# Shaping a minibinder against a DUF968 protein

A tyrosine on a helix, with leucines and another tyrosine nearby, marked the binding site on the target, a DUF968 domain-containing protein from Mesoterricola. Every structure here, and every gain, loss or lack of change in binding, was computed rather than measured.

Target sequence: MAGLPYPKRVTYRNPRILDAARECDTCQNPECGAYMPNQIVACHSNNLEDGKGAGHKAHDVPAFLCPMCHHRVDGRPEGGPLLPRAERDRIFYLSAYHTTLWLLQSGTMKRVA

Starting minibinder, 81 residues: MEELSPEMLQQLIAMARMAKRYPKDGNKMLIPILEQLKKYGISLEEVRKMFGSEDPEGFIKGLDQVIEYLEKRLKKIKKKK

Predicted structure:
Amino acid sequence: MAGLPYPKRVTYRNPRILDAARECDTCQNPECGAYMPNQIVACHSNNLEDGKGAGHKAHDVPAFLCPMCHHRVDGRPEGGPLLPRAERDRIFYLSAYHTTLWLLQSGTMKRVA
Amino acid sequence: MEELSPEMLQQLIAMARMAKRYPKDGNKMLIPILEQLKKYGISLEEVRKMFGSEDPEGFIKGLDQVIEYLEKRLKKIKKKK
């Protein structure tokens, strides 16, 4: 819509969701679950379905991951042997769903007077 | 009284749109999320039935209903004042 063929990059920016990662002590990769307080980060999809170009995140859902899983889904050497793209995507999307569930269960985003 | 913040509503909408782009196994992951939403006063029983279908088009239709419901809810909150 903004003249680009992929979803708008700036239509979704939710700093409260990203800040909520600081409240998360466990890696939300269901196959990891590492307890790593203060080390969980909000990770974004590298999937080009967000549009052609890195970081087109209009409907991106962050995954709250430990550093190892973060590197693994990004395909970085620090995350171990490079996984096929389909497997890195699988891990990311399962983690993103689990992160959304965690946000609901924890009540971190609920601010009621 | 438990209420979802506008930010969490926006997150849920984004997740539903993501599930439309990557629907494989999405119904399994979304059912617990729908269950949690009941605690916030959001009951989407028709959608739950659609997620239990083995029909991929039923899953997509259910996601569209989730998005529509959440967008209406978000608009009501923004109109409060």

That tyrosine was the target's Tyr97. Its neighbors Tyr93, Leu94, Thr100, Leu101 and Leu104 completed a largely nonpolar face, against which the binder laid its first two helices. Each mutant was made from, and compared with, the best design so far, called the reference.

1. The predicted effect of Met15Thr with Tyr22Ile was an increase in binding. On binder helix 1, Thr15 kept methionine's contacts with target Tyr97 and Thr100 and added a hydrogen bond to Thr100. In the following loop, Tyr22 had touched only target Tyr93, whereas Ile22 also reached Arg90, Leu94 and Tyr97. Either the new hydroxyl or the broader packing could have helped, and both swaps entered the reference.

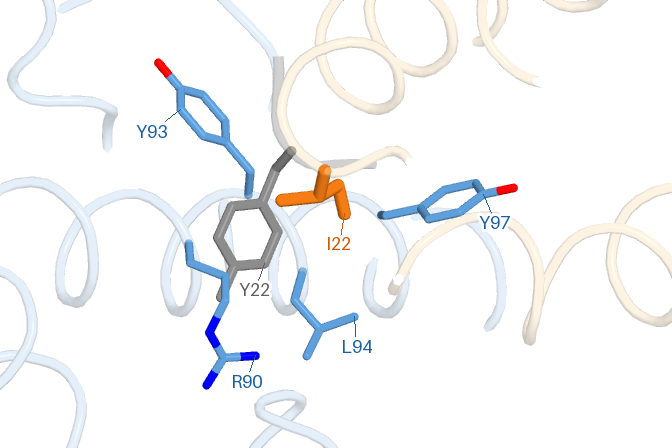
Tyr22Ile by target Arg90, Tyr93, Leu94 and Tyr97, with the old binder laid onto the new pose (old side chain gray, new orange, target residues blue). Only one of the repeated predictions is pictured each time, with dashes for its possible hydrogen bonds; the text follows the consensus of the predictions, so the two can differ.

2. The binder was modified through Glu71Gln, and its predicted affinity fell. Neither side chain at this helix 4 position made steady target contact. Binder Ile22 lost target Arg90 and Leu94, but no direct interaction explained the decline.

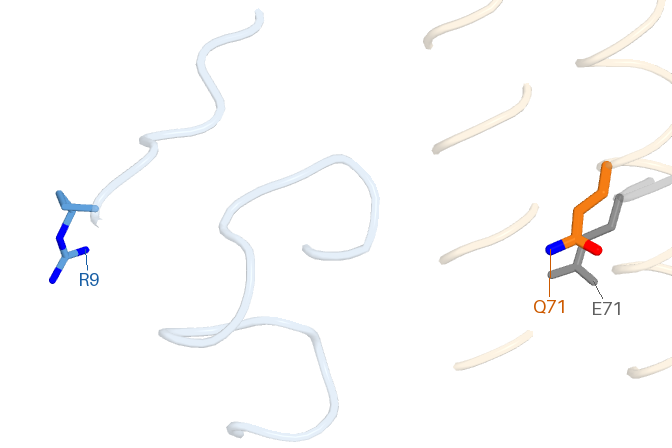
Glu71Gln, with target Arg9.

3. Swapping in Pro23Ala gave a binder predicted to be weaker. Neither residue steadily touched the target. Proline restricts the backbone, so its removal may have loosened the loop between the binder's first two helices.

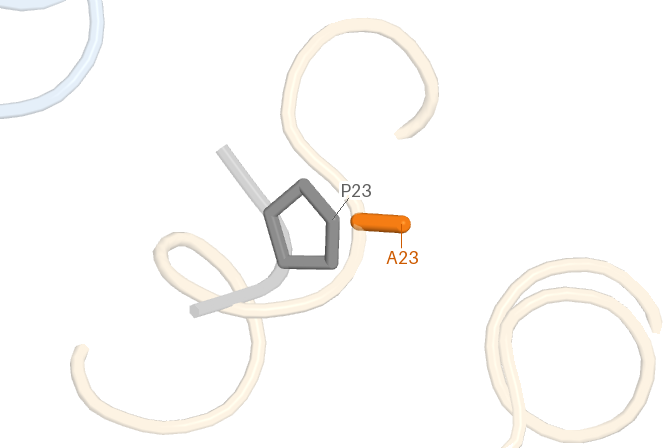
Pro23Ala, with no target residue near enough to draw.

4. Modeling suggested that, upon Met18Glu, the binder lost much of its affinity. From helix 1, Met18 had nestled against target Val61, Phe92 and Tyr93, while the mutant could not be placed reliably. Burying a carboxylate among those side chains was probably too costly.

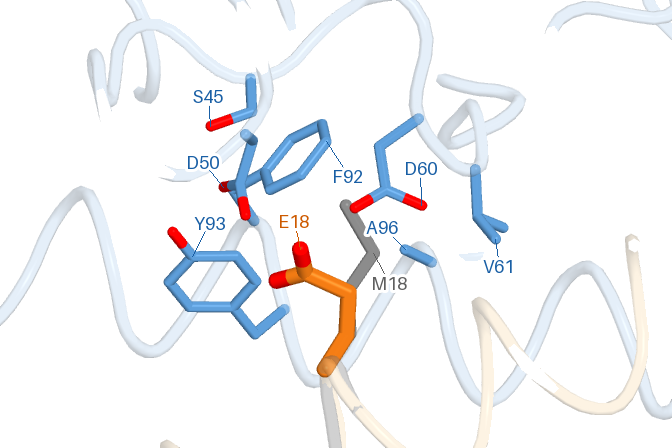
Met18Glu laid onto the earlier pose, near target Asp50, Val61, Phe92 and Tyr93.

5. For Asp25Pro, the computed change in binding was essentially none, and the reference stood. At the start of binder helix 2, Asp25 had formed a salt bridge with target Arg90 but also sat near the like-charged target Glu31. Proline removed both attraction and repulsion, which may have cancelled out.

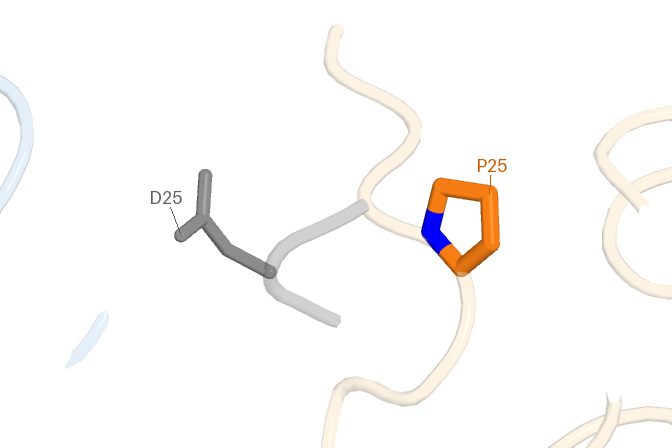
Asp25Pro, with the old binder laid onto the new pose and no target residue near enough to draw.

6. The binder was altered through Gln36Ala, and its predicted affinity rose. On helix 2, Gln36 had rested against target Leu104 and Gln105, and alanine kept only Leu104. Meanwhile binder Gln11 and Ala14 engaged target Tyr12, although binder Thr15 lost its hydrogen bond to target Thr100. A small nonpolar side chain perhaps suited the leucine and let the binder settle differently. The swap was carried forward.

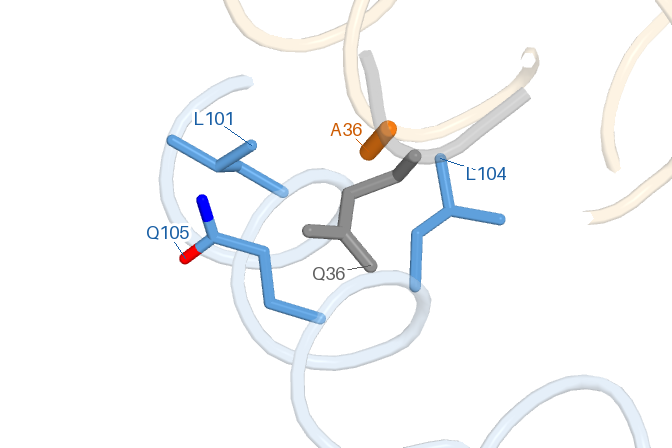
Gln36Ala, with target Leu101, Leu104 and Gln105.

7. With Pro23Val swapped in, the binder ended up far weaker in the prediction. In the updated reference, Pro23 lay against target Arg90 and Tyr93. Valine held neither, though binder Ile22 picked up both. Together with the alanine mutant, this suggested that the loop depended on proline's ring.

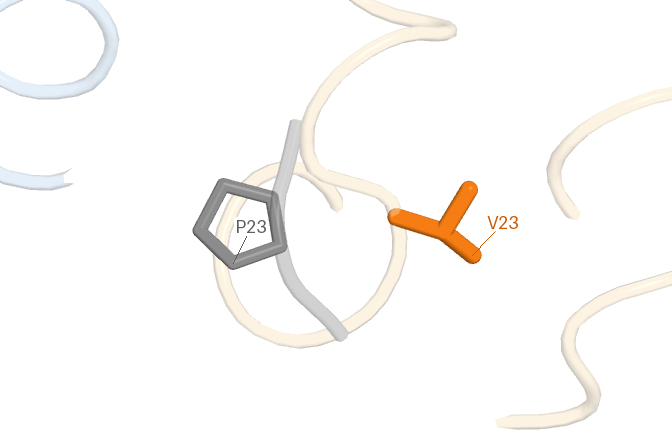
Pro23Val, with the old binder laid onto the new pose and no target residue within drawing range.

8. Modeling indicated that, upon Met18Leu with Ile22Leu, affinity dropped sharply. Binder Leu18 touched target Tyr93 and Tyr97 but lacked methionine's reach to Asp50 and Val61, while binder residue 22 moved from target Tyr97 to Tyr93. Both swaps preserved nonpolar character, so shape probably mattered, though their effects could not be separated.

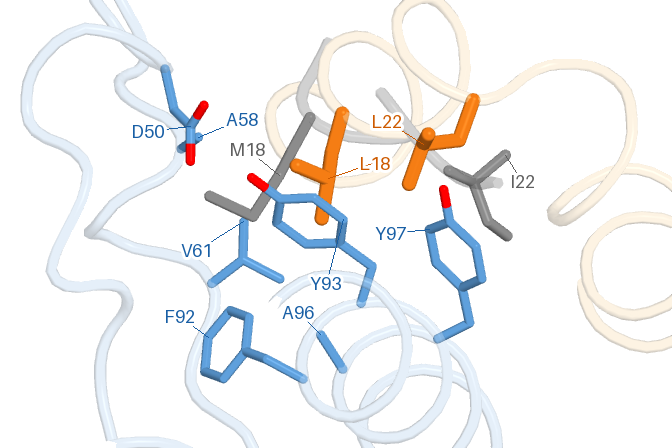
Met18Leu and Ile22Leu, near target Asp50, Val61, Tyr93 and Tyr97.

9. The predicted result of Leu12Lys with Ile33Met was a large decrease in binding. Binder Leu12, on helix 1, had contacted target Leu104 and Met109, and binder Ile33, on helix 2, had met target Tyr97, Thr100 and Leu101. No dependable bound arrangement emerged. A charge on a nonpolar patch was a plausible cause, but the longer methionine could also have interfered.

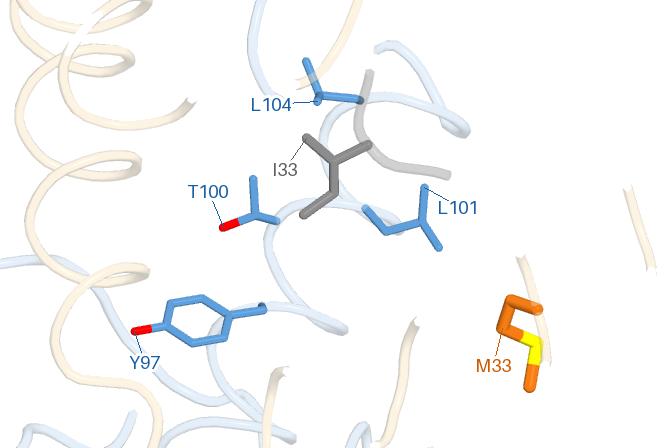
Ile33Met laid onto the earlier pose, with target Tyr97, Thr100, Leu101 and Leu104.

10. The binder was changed through Ala19Glu and Lys39Glu, and its computed affinity fell steeply. On helix 1, Glu19 still touched target Tyr97 but lost alanine's backbone hydrogen bond to it. On helix 2, Glu39 lost lysine's hydrogen bonds to the target backbone at Leu104 and Gln105. Crowding the tyrosine with a charge, or facing backbone carbonyls with an acid, could each have hurt.

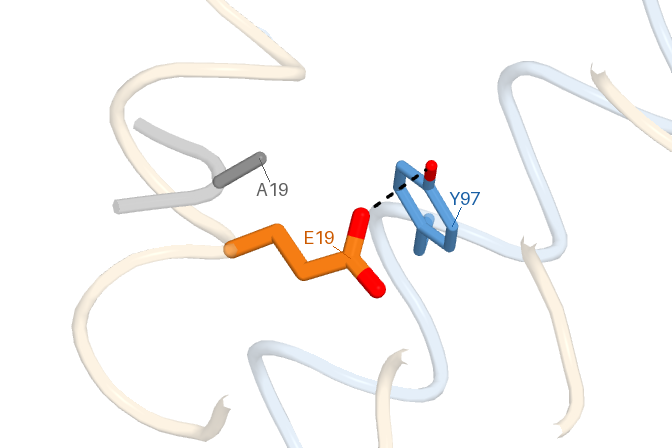
Ala19Glu, with target Tyr97.

11. Swapping in Glu3Asp and Glu7Lys left a much weaker predicted binder. Near the binder's N-terminus, Glu3 had grazed target Lys110, and Asp3 made no lasting contact. On helix 1, residue 7 traded target Ala113 for packing and a backbone hydrogen bond with target Tyr12. The binder shifted and its Gln11 lost target Ile17 and Met109, which may have outweighed that gain.

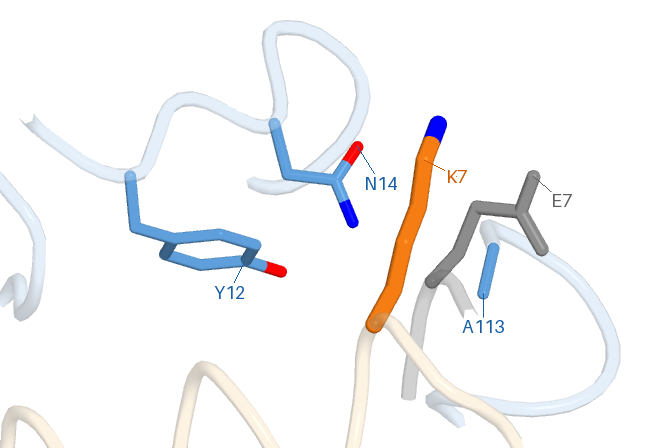
Glu7Lys, with target Tyr12, Asn14 and Ala113.

12. Modeling suggested that, upon Asp25Glu with Val66Ala, the binder lost affinity. Its Glu25 preserved the salt bridge to target Arg90, and position 66, on helix 4, had no steady target contact before or after. The contacts offered no clear cause, though alanine might have weakened the binder's own packing.

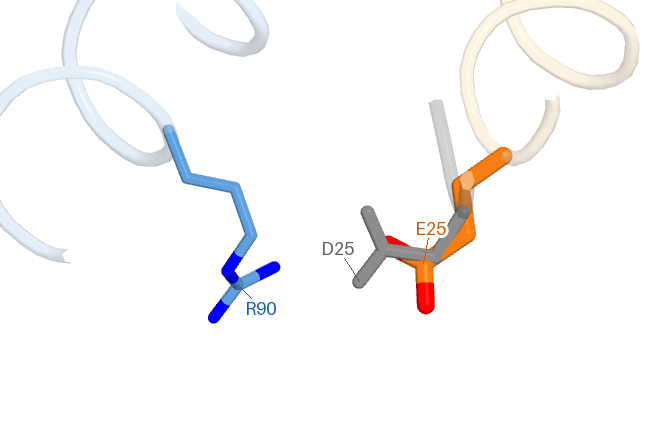
Asp25Glu, with target Arg90.

13. For Glu3Asp with Gln11Lys, the computed change in binding was a large decrease. Binder Glu3 had been marginal, but Gln11, on helix 1, had hydrogen-bonded to target Tyr12 and the Asp60 backbone while lying against Ile17 and Met109. The mutant had no trustworthy placement. Glutamine both donates and accepts hydrogen bonds, whereas lysine's side chain only donates, a possible explanation that this pair could not isolate.

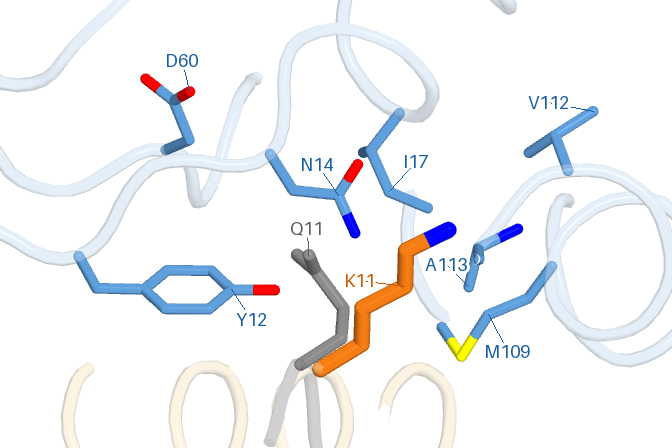
Gln11Lys laid onto the earlier pose, near target Tyr12, Ile17, Asp60 and Met109.

14. The binder was modified through Ala14Lys and Asp25Glu, and its predicted affinity fell greatly. On helix 1, residue 14 exchanged packing against target Tyr12 for a salt bridge with target Asp60, and binder Gln11 lost its backbone hydrogen bond to that tyrosine. Binder Glu25 touched target Arg90 and Leu94 without the former salt bridge. The new charge pair apparently did not repay these losses.

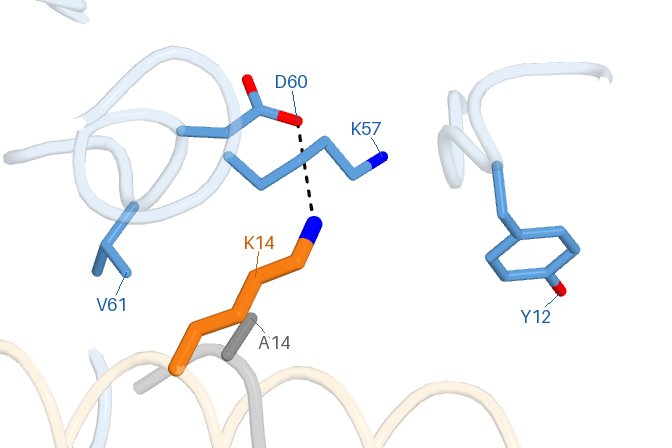
Ala14Lys, with target Tyr12, Lys57, Asp60 and Val61.

15. With Met18Ala and Met29Gln swapped in, the binder was expected to be far weaker. Its Ala18 retained target Val61 and Tyr93 but lost Asp50, while residue 29, on helix 2, left target Tyr97 and His98 for Leu94. Binder Gln11 also disengaged from target Tyr12. Both swaps removed nonpolar surface, so either might have loosened the fit.

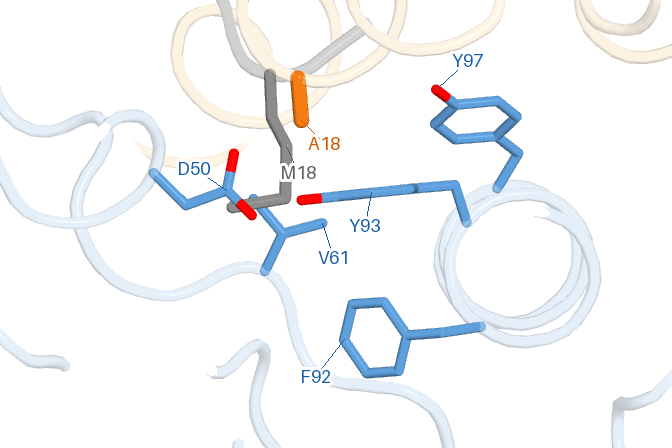
Met18Ala, with target Asp50, Val61, Phe92, Tyr93 and Tyr97.

16. Modeling suggested that, upon Ile33Val with Lys39Leu, the binder gained affinity. Its Val33 kept target Leu101 but gave up Tyr97 and Thr100, and its Leu39 merely brushed target Leu104 and Gln105, where lysine had made hydrogen bonds. These thinner contacts did not explain the improvement. The pair joined the reference, with neither swap individually credited.

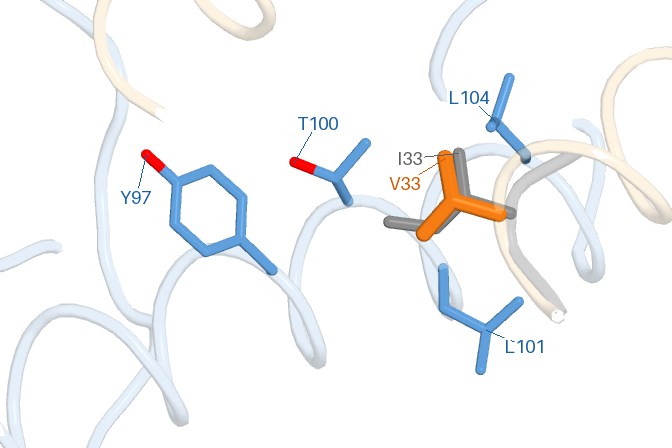
Ile33Val, with target Tyr97, Thr100, Leu101 and Leu104.

17. The predicted effect of Ile22Gly was a decrease in binding. Binder Ile22 had leaned on target Tyr97, which glycine scarcely reached. Removing the side chain probably uncovered part of the ring and made the loop more flexible.

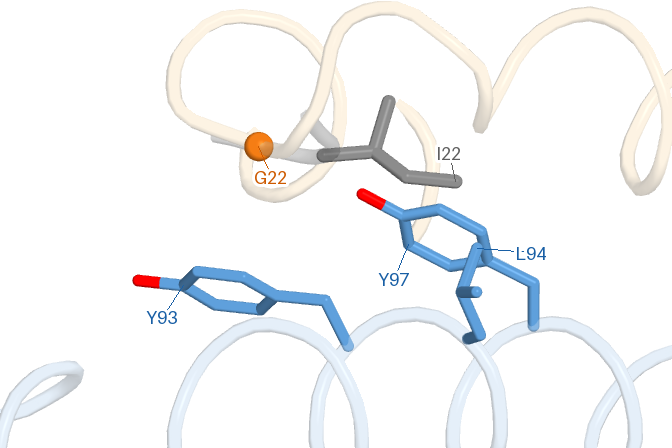
Ile22Gly, with target Tyr93, Leu94 and Tyr97.

18. The binder was altered through Met8Glu and Gly26Ile, and its computed affinity fell sharply. On helix 1, Glu8 kept methionine's contacts with target Met109 and Lys110 and added a salt bridge to Lys110. On helix 2, Gly26 had skimmed target Leu94, whereas Ile26 pressed against target Tyr97. Binder Ile22 lost that tyrosine, and binder Pro23 and Asp25 lost target Arg90. The added bulk may have displaced the loop, although the new charge could also have contributed.

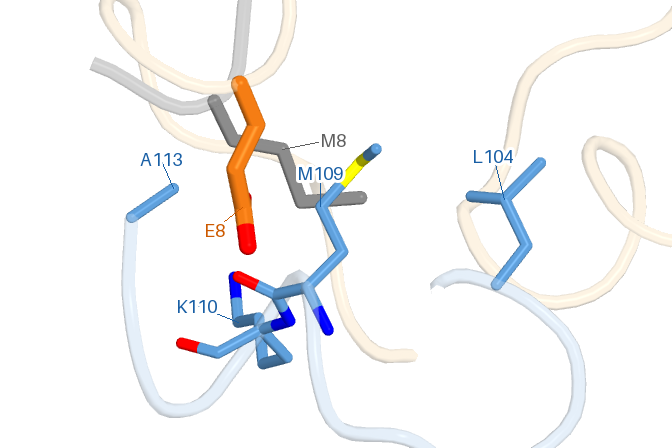
Met8Glu, with target Leu104, Met109, Lys110 and Ala113.

The best design overall was mutant 16, which carried Met15Thr, Tyr22Ile, Ile33Val, Gln36Ala and Lys39Leu. It was predicted to bind far better than the start, with a confidently modeled interface.

Final sequence: MEELSPEMLQQLIATARMAKRIPKDGNKMLIPVLEALKLYGISLEEVRKMFGSEDPEGFIKGLDQVIEYLEKRLKKIKKKK

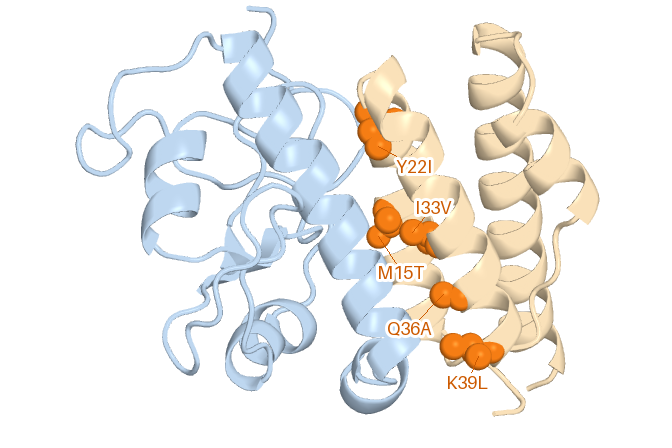
The final complex, with the target pale blue, the binder pale orange and side chains that differ from the start as orange spheres.

The predictions favored a closely fitted, mostly nonpolar surface around target Tyr93 and Tyr97. On the binder, that meant a long, flexible methionine at 18, small residues at 15 and 19, isoleucine at 22 and proline at 23. Against target Leu101 and Leu104, they favored a compact binder Ala36 and, as a pair, Val33 and Leu39. Beside target Tyr12, the best design kept the hydrogen-bonding amide of binder Gln11 and a small Ala14.

The predictions argued against replacing binder Met18 with an acid, removing Pro23 or stripping the side chain from position 22. Less certainly, because those swaps came in pairs, they disfavored new charges at binder positions 8, 11, 12, 14 and 19, and bulk at 26. Added salt bridges did not rescue the mutants that made them, and fit appeared to matter more than an abundance of contacts.